The target was an ArnR1-like winged helix-turn-helix domain-containing protein from candidate division MSBL1.

Target sequence: MRRSKYEVVRDILALAGERSSLSKSKIKRKVGLNYTQVEKYISHLQDKGILLEGREGNPETKYKVSEKGRELKEKLDDVTDYL

Starting antibody Fv, with VH and VL each numbered sequentially: VH: QVQLQESGPGLVEPSGTLSLTCAVSGGFVGRNWIWTWVRQTPGTGLEWIGEIKALTTTNYNPSLKSRVTISVDKSKNQFSLKLSSVIAADTAAYYCARASKEYLAFRYWGQGTLVTVSS VL: DIQMTQSPSSLSASVGDRVSITCRASQNIDNGVNWYQQKPGKAPKLLINAANMLASGVPSRVSGSGSGTDFTLTISSLQSEDFATYYCQQYYNGSWTFGQGTKVEIK

A model of the two together, with the target as the first chain:
Amino acid sequence: MRRSKYEVVRDILALAGERSSLSKSKIKRKVGLNYTQVEKYISHLQDKGILLEGREGNPETKYKVSEKGRELKEKLDDVTDYL
Amino acid sequence: QVQLQESGPGLVEPSGTLSLTCAVSGGFVGRNWIWTWVRQTPGTGLEWIGEIKALTTTNYNPSLKSRVTISVDKSKNQFSLKLSSVIAADTAAYYCARASKEYLAFRYWGQGTLVTVSS
Amino acid sequence: DIQMTQSPSSLSASVGDRVSITCRASQNIDNGVNWYQQKPGKAPKLLINAANMLASGVPSRVSGSGSGTDFTLTISSLQSEDFATYYCQQYYNGSWTFGQGTKVEIK
């Protein structure tokens, strides 16, 4: 019944379109994760170079999807098209 | 790798209908994408014609909107352009292209096909 | 409607030169600009997404900068394959508007 890790990653990356920012609170709310899960996914995606941390003077950390992450999202979308 | 290829008549008579098809290989004409038509003349450069997003939502360039129809044929893995009531100014190279809904860039383009409006 | 104005419309340069092409939007579009390269008889090729994100396979001598209304594409050391026409393109307002293009020619 629970989503696969790949579905969760796809959902996270879908939130970071060119007109929207990605934050921990947005991921929690829109993807339906608790903060522990959000921290785990963000840490893993940063380690893989899929998410990059923004370092502007904003109290809440904003994340960006790297070019590698955009390629991953498009591959996940292509796979979804087969299903 | 996804590839796009335009096809259709290269010559259309004035007041007729320009009709083009974009065949997609290496992927599917699916709901995750923005499927787009763009045209180009040497003098006017690139001009967006319109798109179909998520297989259901069409958006057209306001300057062409009354004459444009974009549609999908999933069974043939194709999407199409119809432009009615053509005039000489519609002579152009026509491209199909695909963009992600999230990242909003045309990463894949067809080779382009020249359509001439002439009697 | 958002207009995109490129400058210059053409330039002549030699291999090894640094060139810059600018694009100005008629209103604030944040980072909502892409850059494309097009060679004669070919489709446009994506170079830069979101003002400064280099597309896969594009050499590092190509870069983009800017936000708001003013954007710049820079090629730090021109190579023979860089002689082409370059287009900026906005996607901010749900429609797609291209600049008129900048032709980079060999001197």
């Amino acid at each position: 019944m629970r989503r696969s890790k790949y579905e969760v990653v796809r959902d996270i990356l879908a939130l970071a379109g060119e007109r929207s920012s990605l934050s921990k609170s947005k991921i929690k709310r829109k993807v339906g994760l608790n903060y522990t899960q959000v921290e785990k996914y963000i840490s893993h995606l940063q380690d893989k170079g899929i998410l990059l941390e923004g370092r502007e003077g904003n109290p809440e950390t904003k994340y960006k999807v790297s070019e590698k992450g955009r390629e991953l999202k498009e591959k996940l979308d292509d796979v979804t098209d087969y299903l | 790798q996804v590839q796009l290829q335009e096809s259709g008549p290269g010559l259309v008579e004035p007041s007729g209908t320009l009709s083009l098809t974009c065949a997609v290989s290496g992927g599917f004409v699916g709901r995750n994408w923005i499927w787009t038509w763009v045209r180009q003349t040497p003098g006017t450069g690139l001009e967006w014609i319109g798109e179909i997003k998520a297989l259901t939502t069409t958006n057209y360039n306001p300057s062409l909107k009354s004459r444009v129809t974009i549609s999908v044929d999933k069974s043939k893995n194709q999407f199409s352009l119809k432009l009615s009531s053509v005039i000489a100014a519609d002579t152009a190279a026509y491209y199909c292209a695909r963009a992600s809904k999230e990242y909003l860039a045309f990463r894949y383009w067809g080779q382009g096909t020249l359509v001439t409006v002439s009697s | 409607d958002i207009q995109m104005t490129q400058s210059p419309s053409s330039l002549s340069a030699s291999v090894g030169d640094r060139v810059s092409i600018t694009c100005r939007a008629s209103q604030n579009i944040d980072n909502g600009v892409n850059w494309y390269q097009q060679k004669p008889g070919k489709a446009p090729k994506l170079l830069i997404n979101a003002a400064n994100m280099l597309a896969s396979g594009v050499p590092s001598r190509v870069s983009g900068s800017g936000s708001g209304t003013d954007f710049t594409l820079t090629i730090s050391s021109l190579q023979s394959e860089d002689f082409a026409t370059y287009y900026c393109q906005q996607y901010y307002n749900g429609s797609w508007t291209f600049g008129q293009g900048t032709k980079v020619e060999i001197k």

All structures and binding outcomes described here were predicted by computer, not measured.

### VH E102I

The swap E102I, in VH CDR-H3, was computed to be unfavorable relative to the starting design, which served as the initial reference. VH Glu102 had formed a salt bridge with target Lys73, rested against Ala14 and shared a backbone hydrogen bond with Glu18, although it lay near the like-charged Asp77. The mutant could not be placed on the target with confidence. Isoleucine cannot pair with lysine, so the missing carboxylate was a plausible cause.

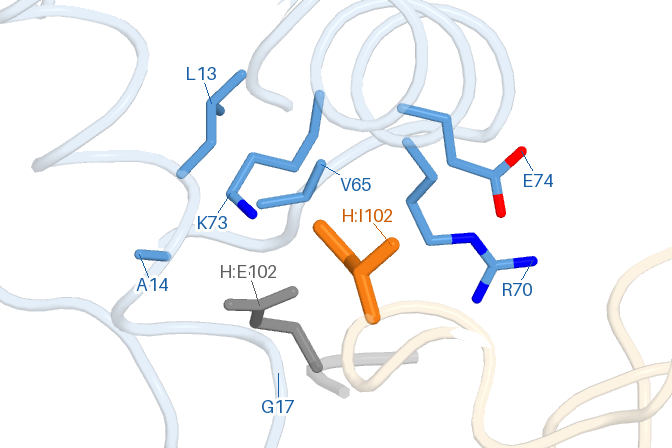
VH E102I near target Ala14 and Lys73, with the old side chain in gray, the new one in orange and target residues in blue. Only one of the repeated predictions is pictured each time, with dashes for its possible hydrogen bonds; the discussion ignores those that don't recur across predictions.

### VH L104S

Predicted binding was essentially unchanged by VH L104S. VH Leu104 had only grazed target Glu18 and Arg19, and serine still brushed Glu18. VL Asn49 gained a hydrogen bond to target Glu18, while the backbone of VL Tyr92 lost one to Arg19. The leucine apparently contributed little beside this charged loop, and the swap was not adopted.

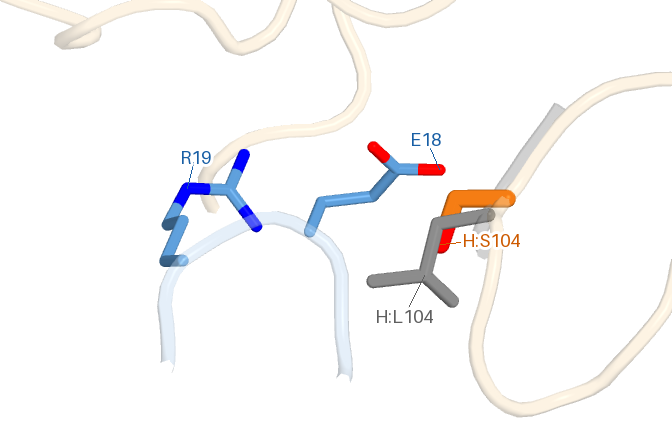
VH L104S beside target Glu18 and Arg19.

### VH Y103W and VL G94Q

Together, VH Y103W and VL G94Q had a neutral predicted effect. Like VH Tyr103, the tryptophan lay against target Arg70 and Lys73, but it exchanged a hydrogen bond to the Leu13 backbone for packing with Ala16 and Val65. VL Gln94 lacked the glycine's faint contact with target Arg19, and VL Met53 lost its packing against target Glu67. The larger ring may have compensated for these losses, though the two swaps were not separated here. Neither was retained.

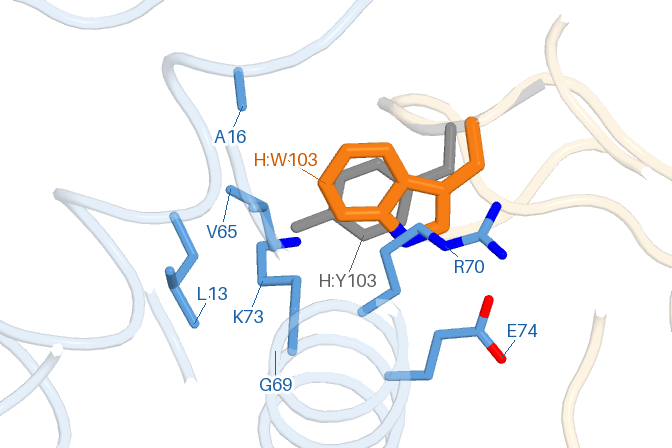
VH Y103W among target Leu13, Ala16, Val65, Arg70 and Lys73.

### VL G94V

The VL G94V mutant was predicted to bind about as tightly as the reference, which stayed in place. VL Gly94, in CDR-L3, had just reached target Arg19, and valine found no lasting partner. An added hydrophobic group presumably had little target surface to bury against at this position.

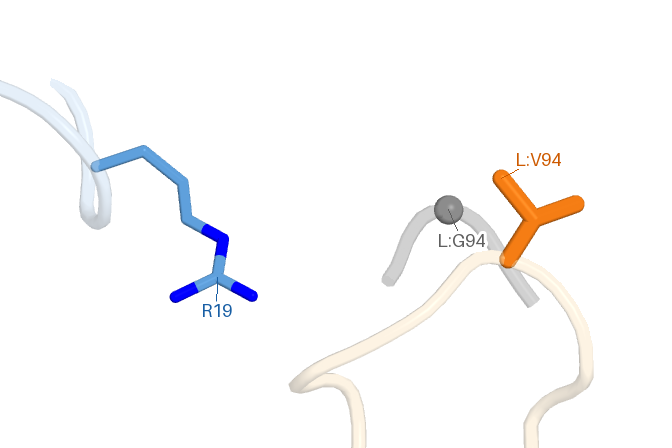
VL G94V with target Arg19.

### VH W35L

The swap W35L, in VH CDR-H1, was expected to enhance affinity. Neither residue made a stable contact with the target, but the neighboring loop contacts shifted. VH Phe28 moved its packing from target Asp81 to Asp78 and formed a backbone hydrogen bond there. Target Asp81 lost its hydrogen bonds with VH Asn32 and Trp33 and gained one with the backbone of VH Arg31. The smaller side chain probably acted indirectly, letting CDR-H1 settle differently along the acidic helix. This mutant became the reference.

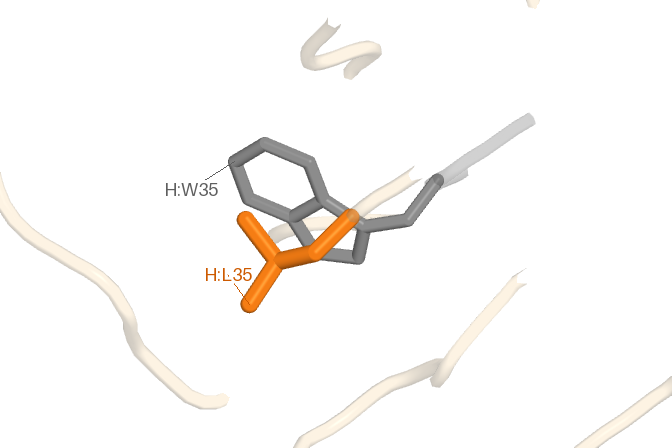
VH W35L, with no target residue close enough to be drawn.

### VL D30Y

Neither a gain nor a loss was predicted for VL D30Y, in CDR-L1. VL Asp30 had no persistent contact, whereas tyrosine lay against target Arg19, as VL Tyr92 now did too. Meanwhile, VH Tyr103 lost its packing with target Gly17. Aromatic rings often pair well with arginine, but any benefit here was apparently small or offset, and the swap was set aside.

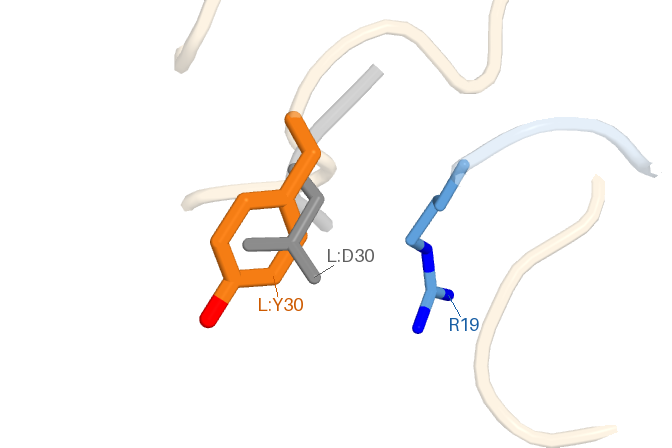
VL D30Y next to target Arg19.

### VH G30Y

VH G30Y produced a large predicted loss. Tyrosine, like the glycine it replaced, only skimmed target Asp81. Two nearby hydrogen bonds disappeared, one from the VH Arg31 backbone to target Asp81 and one from VH Asn32 to the backbone of target Asp77. A backbone bond gained between VH Glu102 and target Glu18 did not compensate. Glycine permits conformations that other residues resist, so tyrosine may have distorted CDR-H1.

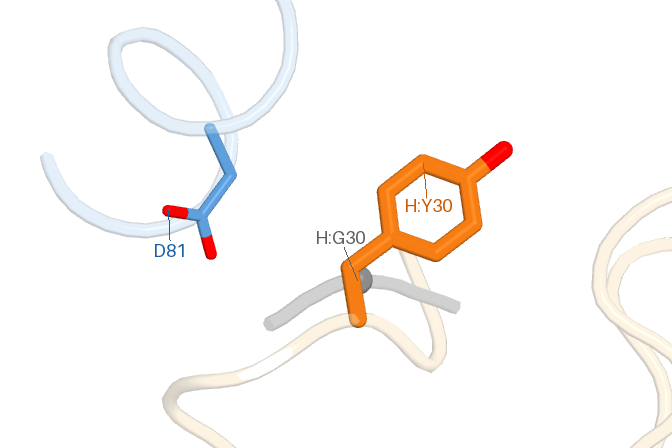
VH G30Y beside target Asp81.

### VH S100K

With S100K in VH CDR-H3, the antibody was predicted to bind far more weakly. VH Ser100 had sat against target Glu74 and hydrogen-bonded to it, while the mutant yielded no reliable bound arrangement. Lysine might seem a natural partner for glutamate, but its long side chain may not have fitted the space, and it could also have brought positive charge close to target Lys73.

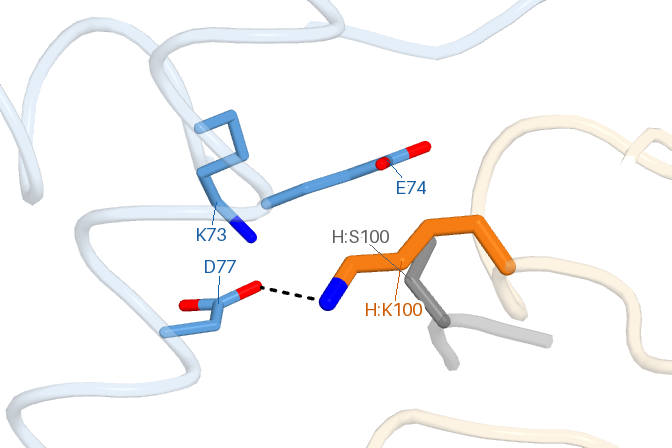
VH S100K with target Lys73, Glu74 and Asp77.

### VH N32H

The predicted effect of VH N32H was positive. VH Asn32 had leaned on target Asp77 and hydrogen-bonded to its backbone. Histidine gave up that bond but kept the packing, formed hydrogen bonds with target Arg10 and Thr80, and also lay against Arg10. Elsewhere, the VL Ser56 backbone gained a hydrogen bond to target Glu67. The imidazole ring, with a flat face and two nitrogens, seemed well suited to bridging these polar helical residues. The swap joined VH W35L in the new reference.

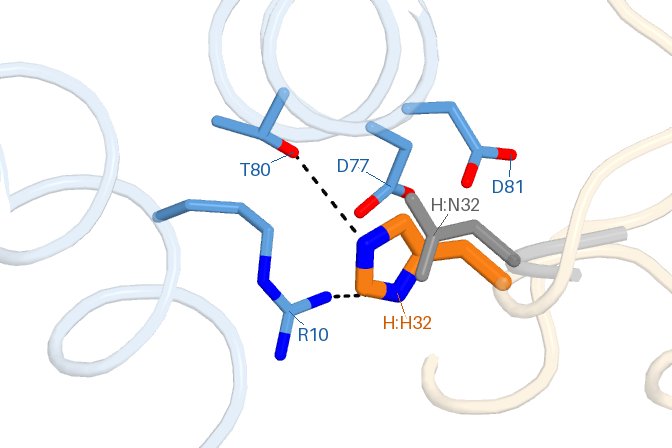
VH N32H among target Arg10, Asp77, Thr80 and Asp81.

### VH F28I and VH E102Q

The pairing of VH F28I with VH E102Q was computed to be strongly unfavorable. In the reference, VH Phe28 lay against target Asp78 and Tyr82, and VH Glu102 formed salt bridges with both target Arg10 and Lys73. The mutant's placement was too uncertain for contacts to be assigned. Loss of the aromatic ring, of the negative charge or of both could have been responsible.

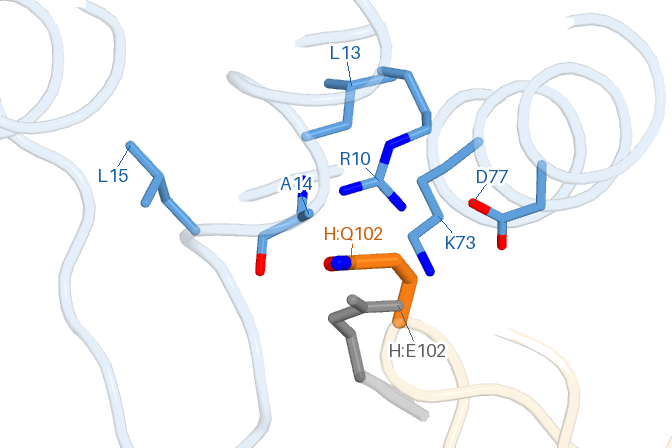
VH E102Q, with the mutant laid onto the earlier design's pose, near target Arg10, Lys73 and Asp77.

### VH E102V

VH E102V was expected to reduce affinity sharply. No trustworthy complex emerged, but valine could not have preserved the glutamate's salt bridges with target Arg10 and Lys73. Isoleucine, glutamine and valine all removed the charge, and every mutant carrying one fared worse. This suggested that attraction to the basic residues outweighed any repulsion from nearby target Asp77.

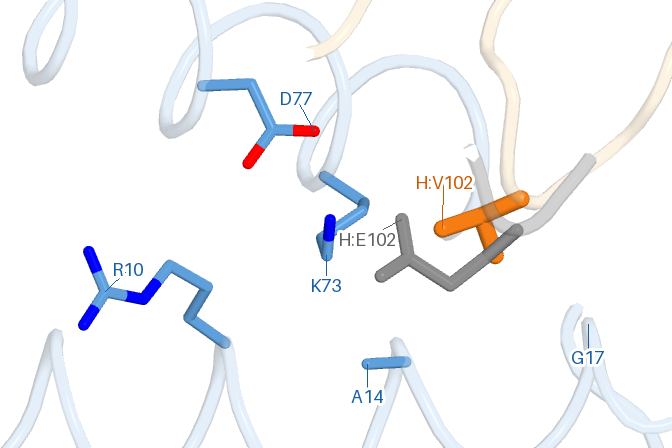
VH E102V with target Arg10, Ala14, Lys73 and Asp77.

### VH G30Y in the His32 background

Introduced into the reference that now carried VH His32, VH G30Y had a strongly negative predicted effect. VH Gly30 had still made only marginal contact with target Asp81, and this time the mutant could not be positioned reliably. A large penalty in both backgrounds pointed to a role for the glycine in loop shape, since it had so little direct contact to lose.

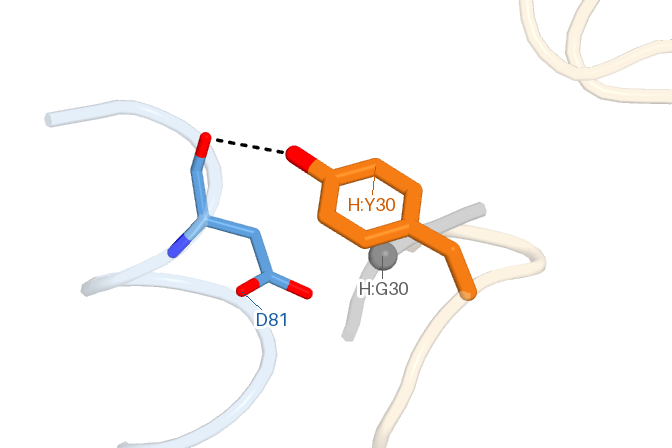
VH G30Y in the VH His32 background, near target Asp81.

### VH Y103D

A large predicted loss followed the swap VH Y103D. VH Tyr103 had hydrogen-bonded to the backbone of target Leu13 and nestled against Arg70, Lys73 and Glu74. Aspartate kept none of this and put a negative charge beside Glu74. VH Ser100 also lost its hold on that glutamate, and VL Ser56 its backbone bond to target Glu67. New contacts, including a salt bridge from VH Lys74 to target Asp81, were insufficient. Given the earlier tolerance of tryptophan, the site appeared to need a broad aromatic surface against the target's long side chains.

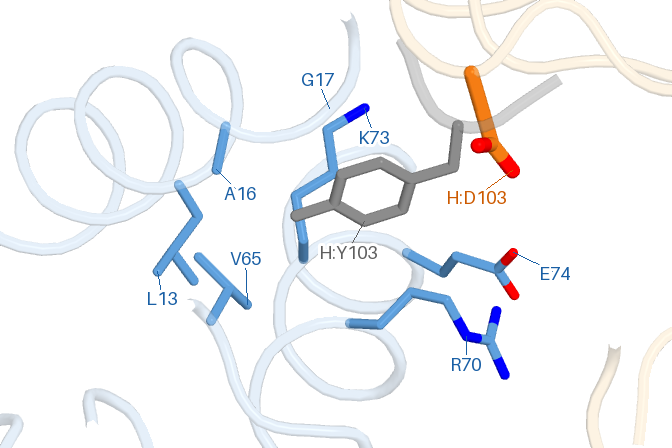
VH Y103D among target Leu13, Arg70, Lys73 and Glu74.

### VH W33L

The VH W33L mutant was predicted to bind much more weakly. VH Trp33 had spanned target Glu74, Asp77 and Asp78 and hydrogen-bonded to Asp78, whereas leucine scarcely reached the two aspartates. VH Ser100 and Tyr103 also lost their contacts with target Glu74. Leucine lacks both the breadth of an indole and its NH donor, which probably explained the poor fit to this acidic helix face.

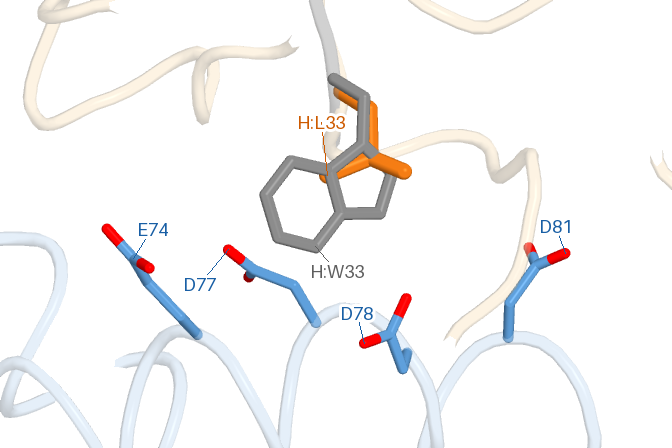
VH W33L facing target Glu74, Asp77, Asp78 and Asp81.

### VH G30N and VL L54I

VH G30N combined with VL L54I was computed to be unfavorable. VH Asn30 added a hydrogen bond to the backbone of target Asp77 and packing against Asp81, while VL Ile54, like the leucine, remained at the fringe of target Glu67 and Arg70. However, the backbones of VH Arg31 and VL Ser56 lost their bonds to target Asp81 and Glu67, respectively. The result was consistent with a preference for glycine at VH position 30, although the VL swap could also have contributed.

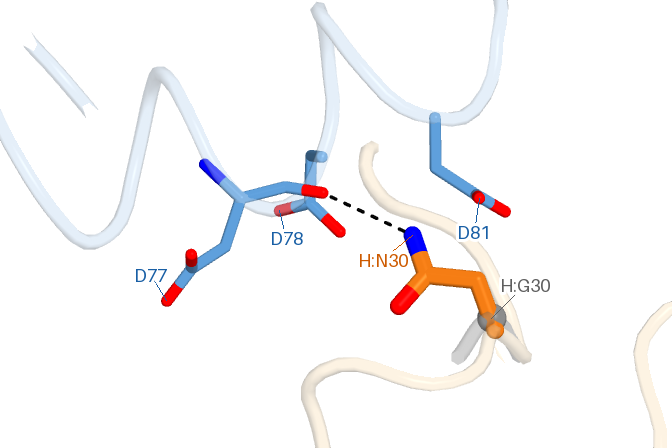
VH G30N near target Asp77, Asp78 and Asp81.

### VH A105L and VL D30G

VH A105L combined with VL D30G gave a predicted gain. VH Ala105 had made no sustained contact, and leucine only lightly touched target Arg70 and Glu74. VL position 30 had no steady partner before or after. Elsewhere, VH Arg107 gained a salt bridge with target Glu71 and VL Asn49 a hydrogen bond to target Glu67, while VH Ser100 and Tyr103 lost their contacts with target Glu74. The interface may have shifted toward better polar pairing, but neither swap could be credited alone. Both were carried into the reference.

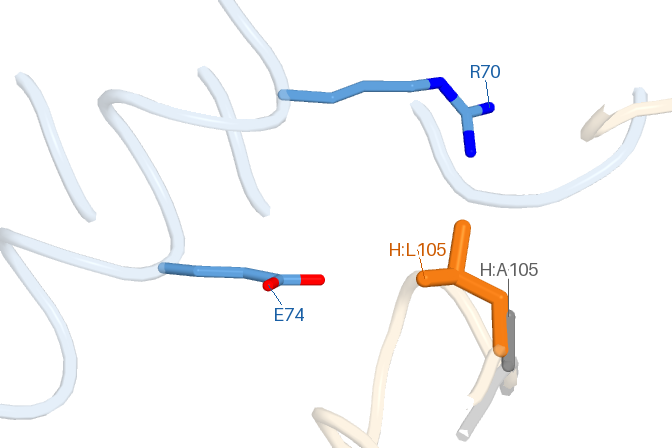
VH A105L beside target Arg70 and Glu74.

### VL L54R

The swap L54R, in VL CDR-L2, was computed to be neutral and was not kept. Leucine and arginine alike made only glancing contact with target Glu67. No salt bridge formed despite the complementary charge, perhaps because the side chain was not directed toward the glutamate.

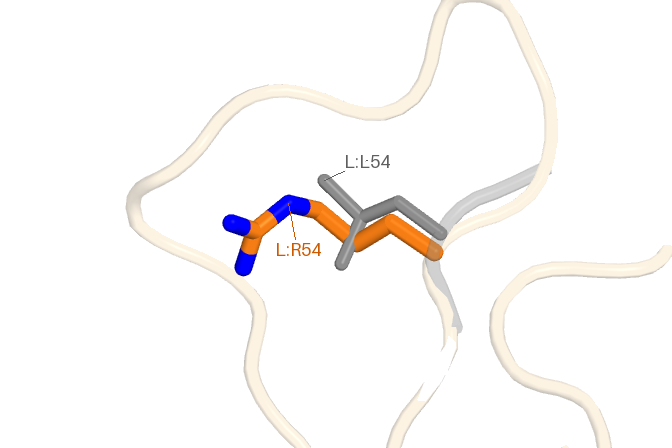
VL L54R, with no target residue near enough to be shown.

### VH G27Y

VH G27Y was expected to reduce affinity greatly. VH Gly27 had hardly touched target Asp78, and tyrosine now pressed against it, but the adjacent VH Phe28 lost both its packing and its backbone hydrogen bond to that residue. Renewed packing of VH Ser100 against target Glu74 did not make up the difference. The ring appeared to displace a more useful neighbor, through its bulk or by altering the loop backbone, and the reference was retained.

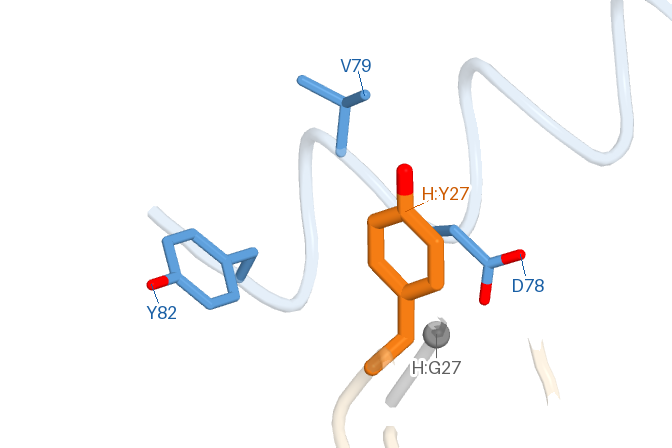
VH G27Y with target Asp78, Val79 and Tyr82.

### The resulting design and the target's preferences

The best design overall carried VH N32H, W35L and A105L together with VL D30G. It was predicted to bind far more tightly than the starting antibody, and its interface was modelled with moderate confidence.

Final sequence: VH: QVQLQESGPGLVEPSGTLSLTCAVSGGFVGRHWILTWVRQTPGTGLEWIGEIKALTTTNYNPSLKSRVTISVDKSKNQFSLKLSSVIAADTAAYYCARASKEYLLFRYWGQGTLVTVSS VL: DIQMTQSPSSLSASVGDRVSITCRASQNIGNGVNWYQQKPGKAPKLLINAANMLASGVPSRVSGSGSGTDFTLTISSLQSEDFATYYCQQYYNGSWTFGQGTKVEIK

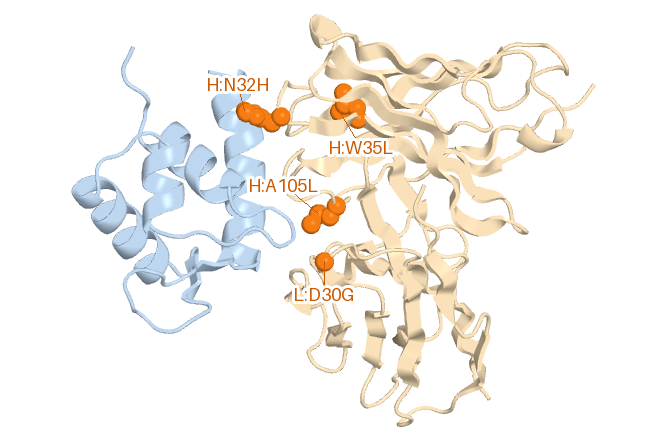
The whole final complex, with the target in pale blue, the binder in pale orange and the side chains that differ from the start as orange spheres.

The predictions favored a binder that met the target's acidic helical surface with hydrogen-bond donors and well-placed positive charges. VH Arg31 paired with target Asp81, VH Arg98 with Asp78, and VH Arg107 with Glu67, Glu71 and Glu74. VL Asn49, Met53 and Ser56 supported them around target Glu67, Arg70 and Glu71. None of these antibody residues was varied, so their roles were inferred from contacts alone.

Among the positions tested, the predictions favored a negative charge at VH 102 for target Arg10 and Lys73, and a large aromatic ring at VH 103 against target Arg70 and Lys73. In CDR-H1 they favored tryptophan at VH 33 across the acidic helix, and histidine at VH 32 between target Arg10 and Thr80. Away from the main contacts, leucine was preferred to tryptophan at VH 35, and VH Leu105 was favorable in combination with VL Gly30.

The predictions argued against replacing the glycines at VH 27 and 30, placing lysine at VH 100, neutralizing VH Glu102, or giving up the rings of VH Trp33 and Tyr103. Single swaps at the periphery, at VH 104 and VL 30, 54 and 94, made little difference. An added contact was therefore no guarantee of a predicted gain, particularly in CDR-H1 when it cost a neighboring backbone hydrogen bond to target Asp78 or Asp81.